The starting design was an 82-residue minibinder set against RsmD, the bacterial methyltransferase that modifies guanine 966 of 16S rRNA. All the structures and binding effects described here were predicted by computation, and none was measured.

Target sequence: MRIIAGSARGRKLASPPGERTRPLLDRVREALFSILGDRVEGARVLDLYAGTGSIGLEALSRDAASCVFVERDRSALECLLENIAALGFGERSRVVKGRVEDQLLRPPEERYELVFLDPPYAELREPLRRRATLDLARRLFAERVAAAGLLVFHYPRDLLDATELGAIGACDQRAWGTTEIALFEAPDPAARMEEGGGDAG

Starting binder sequence: MSEEEEEEMRSFVRDYAERALEELEASGDDSESAEGLRRFLERPPLIRPLPPIFYDDGSVEILTTDRETGEKSSVIIRFRNR

Co-folded model of the target and the binder:
């Protein structure tokens, strides 16, 4: 697995021995970031269930302003630290060891232009865990996504239906093989704001 | 990683530790944490060139190598509840 484009293009990422989860395939990650386009440059990124950081590090390589990585598994997190260091992304990275759910218990501090939610399939297969994960996604979309920002929710193809996704919000769906991604865009109250206005500061 | 990149990461971690000490001293609340951090800054352990780890309780873990044994270790900076 490697970085696809940007300043760290072609760099290989470390992974824990005895793998437990399948990371997003390089081909799917390439397609996702092609869809994201100009949204990545300058974005504040939140990478939830970060694993070894393949998604958040791709964003940083493509000139995201910053990335907060949330991961609870120690071995994955140690690989993430090595990857951040090897790519030179330390100053734009913050690594949080903890549960994704617990991030919502803290007072809202900052919103992100891009929030990636990539839960393990086990969290989505069992009905009670799926319901909790969908509630988490709904709260993240409401509380952590900036105006005109995106929640990017990854899950197995055909696992979630339109009613379940609709409870989070309106979304645009893409699928590649066994992978599906739903993109939820937060409202932009300044719909007529001109491009290139450097008023955010 | 080059030696320059490793030193850059160590400098980043050291700067974080310095700011943490300033915060603890300004609060006046946790003399044990502040004392441990002062010793860290006066005689730093061998800092591994890896980012710090942040925890939900506000504590921060800095990864190190024990100078005598060469074993991987860490220093945990704990802030009192505010």
């Amino acid at each position: 697995m490697r970085i696809i484009a940007g300043s760290a293009r072609g760099r290989k990422l470390a992974s824990p021995p005895g793998e437990r989860t399948r990371p997003l395939l390089d081909r799917v990650r390439e397609a996702l970031f092609s869809i994201l386009g100009d949204r990545v440059e300058g974005a504040r990124v939140l990478d939830l269930y970060a694993g070894t950081g393949s998604i958040g590090l791709e964003a940083l390589s493509r000139d995201a302003a910053s990335c907060v990585f949330v991961e609870r598994d120690r071995s994955a997190l140690e690989c993430l630290l090595e990857n951040i260091a090897a790519l030179g992304f330390g100053e734009r990275s913050r690594v949080v060891k903890g549960r994704v759910e617990d991030q919502l218990l803290r007072p809202p501090e900052e919103r992100y232009e891009l929030v990636f939610l990539d839960p393990p399939y086990a969290e989505l297969r069992e009905p009670l865990r799926r319901r909790a994960t969908l509630d988490l996604a709904r709260r993240l979309f409401a509380e952590r996504v900036a105006a005109a920002g995106l929640l990017v929710f990854h899950y197995p193809r055909d696992l979630l239906d339109a009613t379940e996704l609709g409870a989070i919000g309106a979304c645009d769906q893409r699928a590649w093989g066994t992978t599906e991604i739903a993109l939820f865009e937060a409202p932009d109250p300044a719909a007529r704001m001109e491009e290139g206005g450097g008023d955010a500061g | 990683m080059s030696e320059e990149e490793e030193e850059e990461m160590r400098s980043f971690v050291r700067d974080y530790a310095e700011r943490a000490l300033e915060e603890l001293e300004a609060s006046g609340d946790d003399s044990e944490s502040a004392e441990g951090l002062r010793r860290f800054l006066e005689r730093p352990p061998l800092i591994r060139p890896l980012p710090p780890i942040f925890y939900d309780d506000g504590s921060v873990e800095i990864l190190t190598t024990d100078r005598e044994t060469g074993e991987k270790s860490s220093v945990i900076i704990r802030f009192r509840n505010r």

The binder's first strand lay along a target strand, with F54 making backbone hydrogen bonds to target V95 and K97 and resting against R94, V95 and V96. Just before it, binder L50, P51 and I53 covered a largely nonpolar patch of target helix around L77, L81 and I84. Binder M1 and M9 met that helix near target A85, while binder F12 leaned on target E91.

Polar contacts completed the interface. Target R74 formed a hydrogen bond with binder Y55 and a salt bridge with binder E61. Binder D56 paired with target R106 and hydrogen-bonded to Q103, but also sat near the negative charge of target D102.

The first mutant, R39E+F40L, outperformed the starting design in silico. Both positions lay in the binder's second helix, and neither held a lasting contact with the target before or after. Elsewhere, binder E5 and K72 gained salt bridges to target R11 and E78, respectively, and binder F12 settled against target G90. The benefit was presumably indirect, perhaps a change in how the binder's own fold packed. This mutant became the current lead.

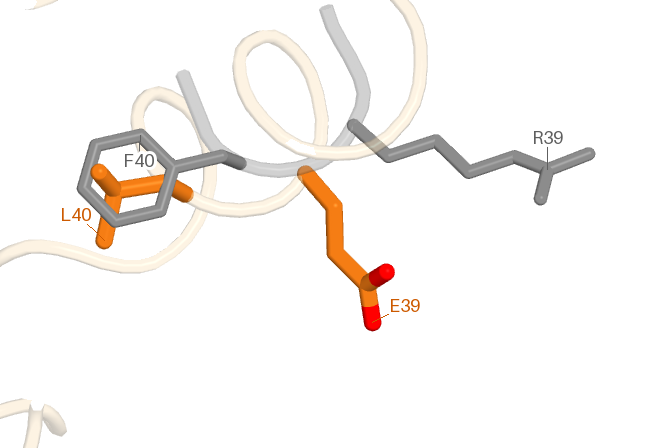
R39E+F40L, with the old binder laid onto the new pose, old side chains in gray and new ones in orange; target residues, blue in close-ups, are too distant to be drawn here. The close-ups each come from a single predicted structure, whose polar contacts are dashed; the text follows the consensus of the predictions, so the two can differ.

F12Y+R48K+Y55N was predicted to be deleterious relative to the current lead. Y12 kept the contacts with target G90 and E91, and K48 gave up only a glancing touch on target E82. The short N55, however, lost tyrosine's hydrogen bond to target R74 and most of its packing on K97. Binder I53 also left target L77, although binder D56 gained a backbone hydrogen bond to target K97. Losing the ring at position 55 is a plausible cause, but it was not tested alone.

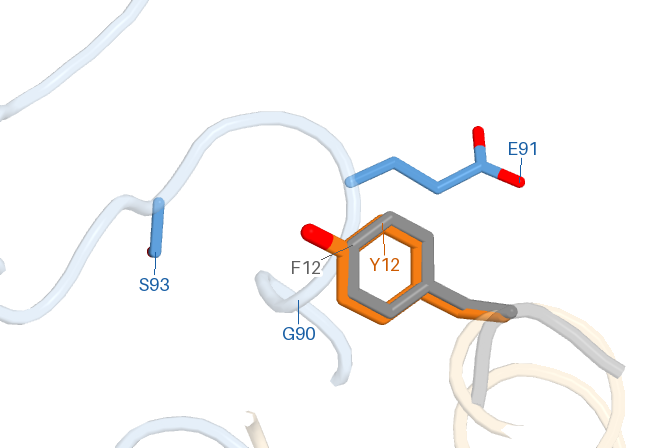
F12Y beside target G90, E91 and S93.

L50Y+P52I+D56S underperformed by a wide margin in silico. Leucine 50 had rested on target L81 and E82, whereas the tyrosine found no stable partner. S56 lost the salt bridge to target R106, and position 52 still only grazed target V95. The whole binder shifted, pulling M1 off target A85 and A86 and parting E5 from target R11. A bulkier residue at 50, or the loss of proline's backbone constraint at 52, may have disturbed the loop.

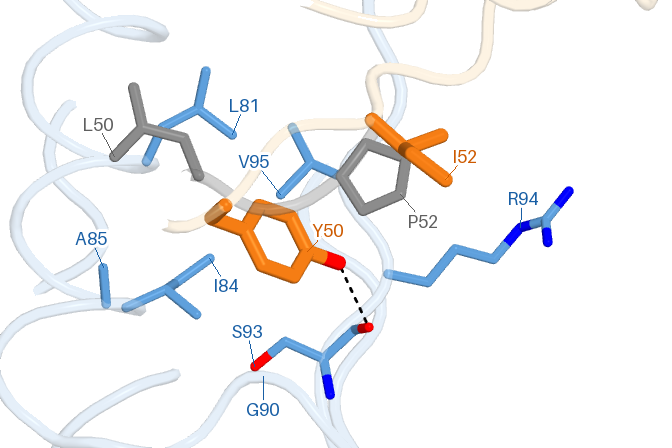
L50Y and P52I with nearby target residues, including L81, I84, A85 and V95.

For E5D+D56S the prediction was neutral, and the current lead stayed. The shorter D5 remained against target G88 but no longer bridged to R11. S56 gave up the salt bridge with target R106 and instead hydrogen-bonded to D102, turning a like-charged neighbor into a partner. Since D56S was tolerated here, the substitutions at 50 and 52 looked the likelier culprits in the previous mutant.

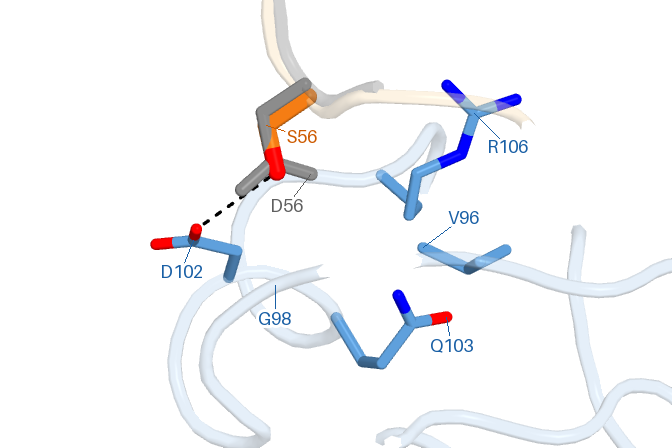
D56S among target V96, G98, D102, Q103 and R106.

P52K+F54M was expected to hurt considerably. M54 preserved the backbone hydrogen bonds to target V95 and K97, but its packing moved from target R94 to V95 and V96. K52, like the proline, just brushed target V95. Farther away, binder M1 left target A85 and A86, and binder E5 traded target R11 for a place near the like-charged E91. Strand pairing alone was evidently insufficient, suggesting a role for the aromatic ring, the proline or both.

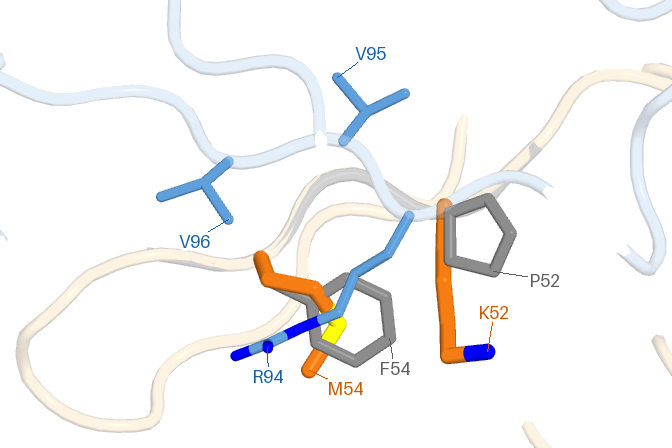
P52K+F54M alongside target R94, V95 and V96.

The mutant R48M+E61A was predicted to be strongly deleterious. Binder R48 had little to lose at target E82, but alanine at 61 removed the carboxylate that paired with target R74. The pose moved, and the binder also lost the Y55 hydrogen bond to target R74, the I53 contact with target L77 and the D56 bridge to target R106. One reading is that E61 helped hold the arginine, and with it this side of the interface, in place.

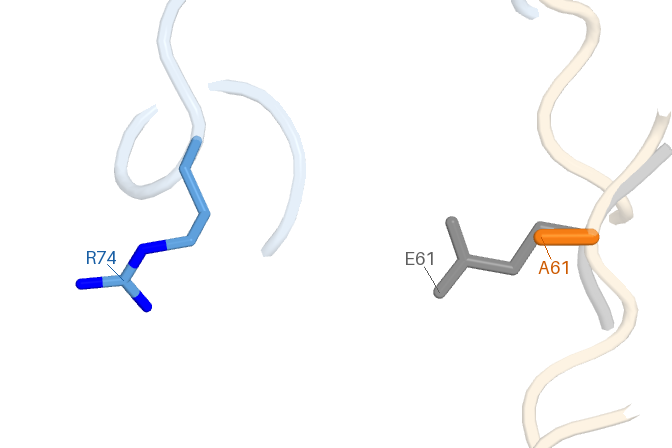
E61A opposite target R74.

E5A+E7R+P45E outperformed the current lead by a large margin in silico. Alanine at 5 gave up the salt bridge to target R11 and the packing on G88, leaving only light contact with target A85 and A86. Positions 7 and 45 stayed clear of lasting contact, and binder K72 lost its bridge to target E78. These contacts do not explain the gain, though alanine's preference for helices may have steadied the binder's first helix. All three substitutions were carried forward into the current lead.

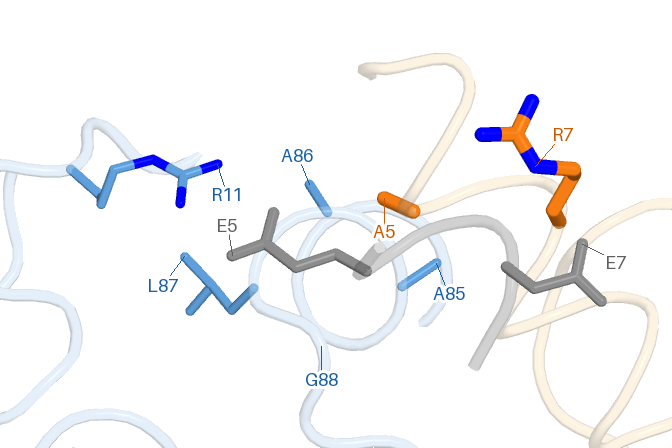
E5A and E7R with target R11, A85, A86, L87 and G88.

Against this lead, P49T+I53V+L63Q was expected to hurt. Isoleucine 53 had spanned target L77, L81 and K97, while the smaller valine reached only L81. T49 skimmed target A85 as the proline had, and Q63 kept a faint contact with target L81 but not R74. Binder Y55 and E61 both lost their polar links to target R74, so thinner nonpolar packing at 53 and 63 may have loosened the arginine's surroundings.

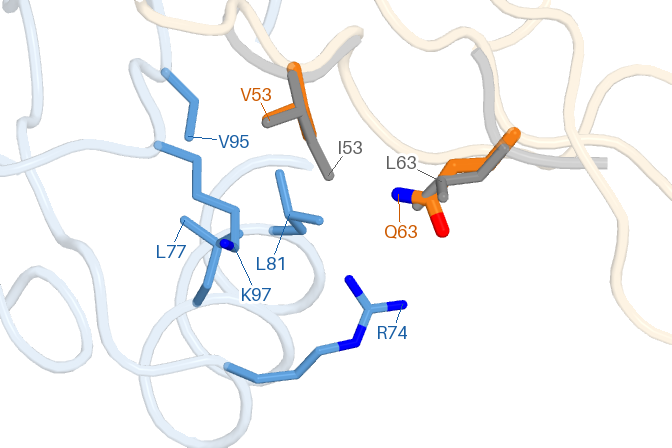
I53V and L63Q near target R74, L77, L81, V95 and K97.

M9W+P52A+E61K underperformed severely in silico. The mutant could not be placed reliably on the target, so its contacts are unknown. In the current lead, M9 fitted against target I84 and A85, where tryptophan might be too large. Lysine at 61 would face target R74 with a like charge, and alanine at 52 would make the loop more flexible. Any of these could have contributed.

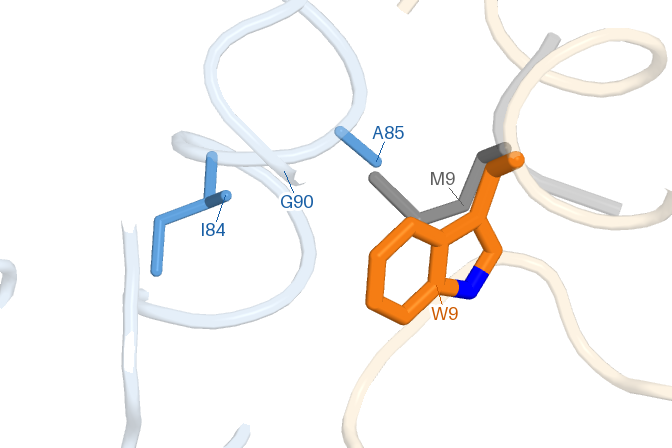
M9W, laid onto the earlier design's pose, with target I84, A85 and G90.

A5E+E42R+V60T was predicted to be highly deleterious. Returning glutamate to position 5 restored the salt bridge to target R11, and binder R48 gained one to target E82. Positions 42 and 60 had no persistent target contact in either form. The result fits a preference for alanine at 5, although the other substitutions may have affected the fold. Added salt bridges were no guarantee of better predicted binding.

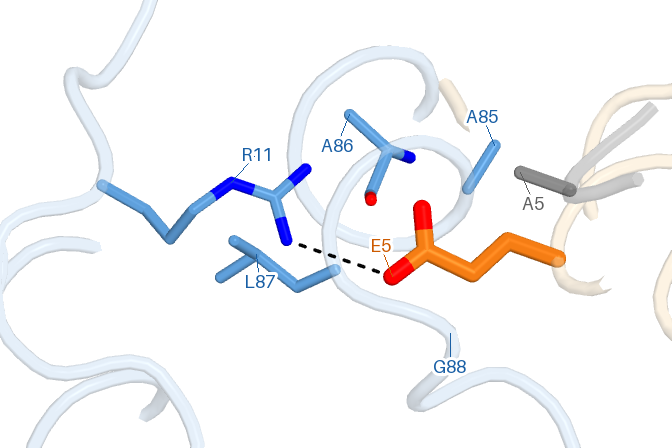
A5E with target R11 and the stretch from A85 to G88.

M9D+L50Y was expected to hurt a great deal. Aspartate at 9 lost methionine's packing on target I84 and scarcely reached A85, while binder M1 slipped off target A86. This time Y50 stayed on target L81 and E82 and extended to A85, and binder D56 gained contacts with target D102 and the backbone of R99. Placing a short, charged side chain at a nonpolar patch seems the simplest explanation, though L50Y may have shared the blame.

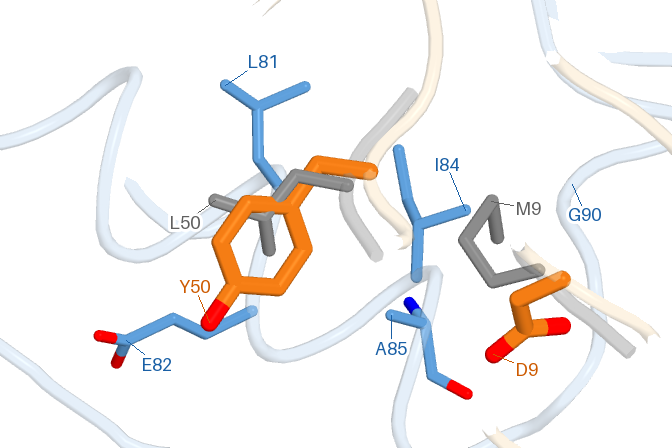
M9D+L50Y against target L81, E82, I84, A85 and G90.

F12L+F54Y came out neutral in silico and was not kept. Leucine covered target G90 and E91 as phenylalanine had, and Y54 retained both the packing along target R94 to V96 and the backbone pairing. Binder M9 moved from target I84 toward G90. Position 12 apparently did not require a ring, and position 54 had room for an added hydroxyl.

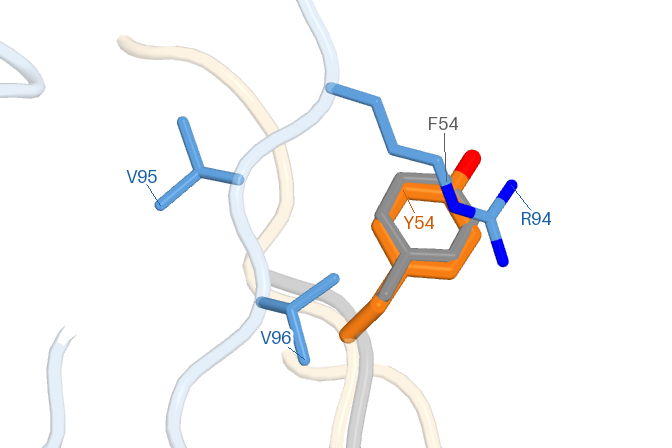
F54Y next to target R94, V95 and V96.

I53L+D56E was expected neither to help nor to hurt, leaving the current lead in place. L53 exchanged target L77 and L81 for V95 while holding on to K97. E56 kept the hydrogen bond to target Q103 and lay against D102, without the bridge to R106. A nonpolar side chain of the same size thus seemed able to find alternative packing at 53.

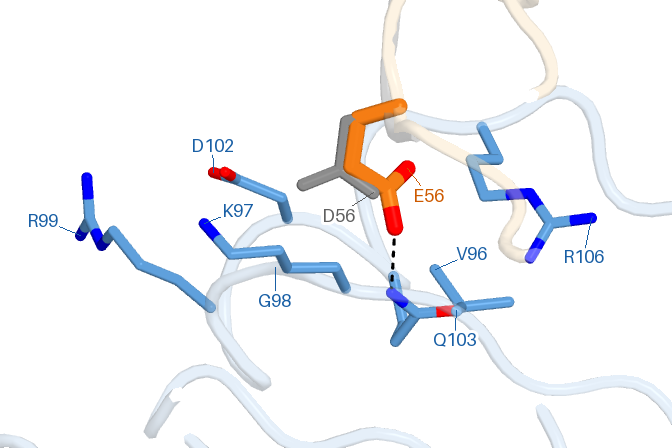
D56E surrounded by target residues including K97, R99, D102, Q103 and R106.

The prediction for I53H+F54I was strongly deleterious. No dependable pose emerged, so only the old contacts offer clues. Histidine put a polar ring where isoleucine had met target L77, L81 and K97, and isoleucine replaced the flat aromatic side chain lying along target R94 to V96. Together they probably undermined the packing around the paired strands.

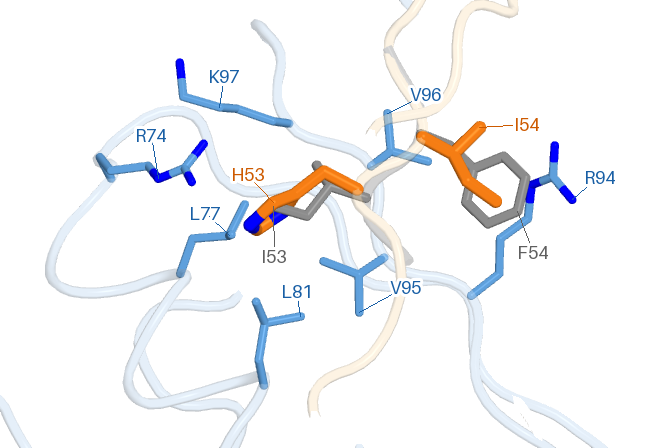
I53H+F54I, laid onto the earlier design's pose, with target R74, L77, L81 and R94 to K97.

L50R+D56A was predicted to be neutral and was not adopted. Arginine maintained the contacts with target L81 and E82, plausibly because its long aliphatic stem can stand in for leucine. A56 rested on target D102 without the polar links to Q103 and R106, again suggesting that they were dispensable. Binder Y55 also lost its hydrogen bond to target R74, at no evident net cost.

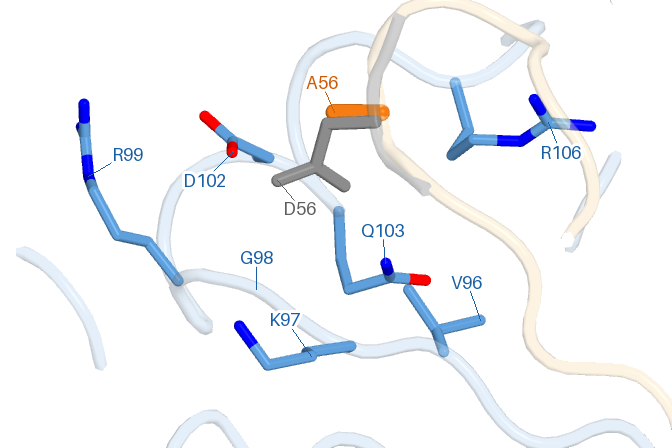
D56A with neighboring target residues, including D102, Q103 and R106.

M9W+E61Y+L63Y greatly underperformed the current lead in silico. Its position on the target was too uncertain to read contacts from. Large aromatics had replaced the methionine on target I84 and A85, the glutamate paired with target R74, and a leucine at the fringe of target R74 and L81. Crowding and loss of the charge pair are both reasonable guesses.

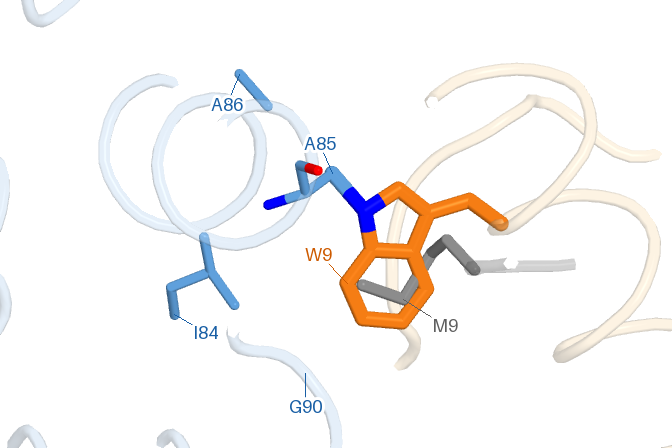
M9W beside target I84, A85, A86 and G90.

M1R+E61Y was expected to hurt. R1 abandoned methionine's contact with target A85 and A86, and Y61 offered nothing in place of the salt bridge to target R74. Binder Y55 lost its hydrogen bond to that arginine, and binder I53 came away from target K97. Every mutant that replaced E61 had underperformed, which points to a role for the acid, although it was never changed alone.

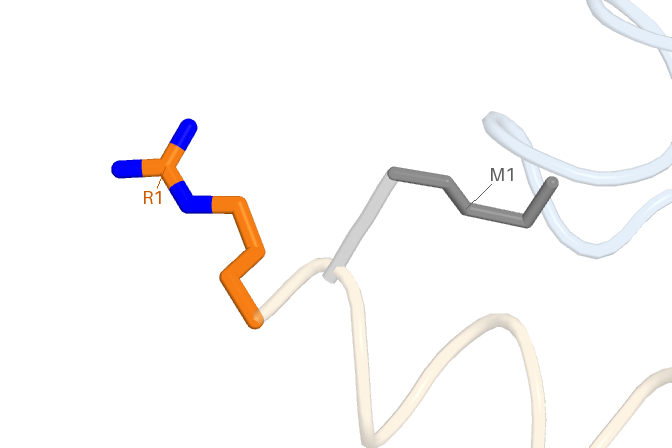
M1R, with the old binder laid onto the new pose and no target residue near enough to be drawn.

The best design overall combined R39E+F40L with E5A+E7R+P45E. It far outperformed the start in silico and had a confidently predicted interface, built from much the same contacts as the original.

Final binder sequence: MSEEAEREMRSFVRDYAERALEELEASGDDSESAEGLRELLERPELIRPLPPIFYDDGSVEILTTDRETGEKSSVIIRFRNR

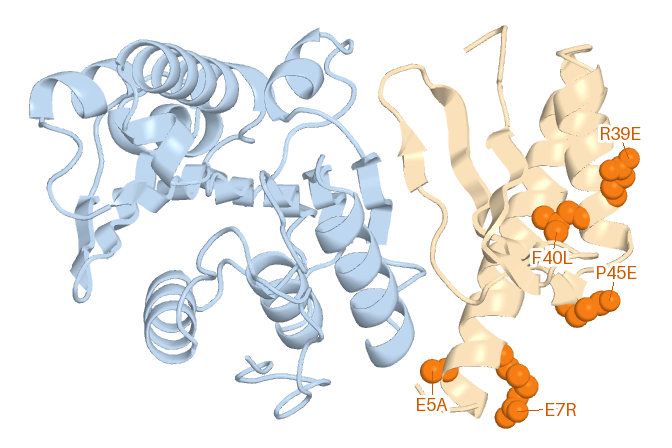
The final complex, with the target in pale blue, the binder in pale orange and side chains that differ from the start as orange spheres.

For this face of RsmD, the predictions favor a binder strand paired with target V95 and K97, carrying an aromatic residue at 54 and isoleucine or leucine at 53. They favor glutamate at binder position 61 facing target R74, with tyrosine nearby at 55, and methionines at 1 and 9 against the target helix around A85. The binder loop over target L81 did best with its prolines at 51 and 52 retained and leucine or arginine at 50. Position 12 accepted phenylalanine or leucine, and 56 tolerated serine, alanine or glutamate.

The predictions argue against removing the acid at 61, putting tryptophan or aspartate at 9 or tyrosine at 50, and making 53 smaller or polar, with the caution that all these substitutions came in combinations. The gains came from changes at the edge of the interface or outside it, including alanine at 5, so the favored approach is to preserve the central contacts and vary the scaffold that supports them.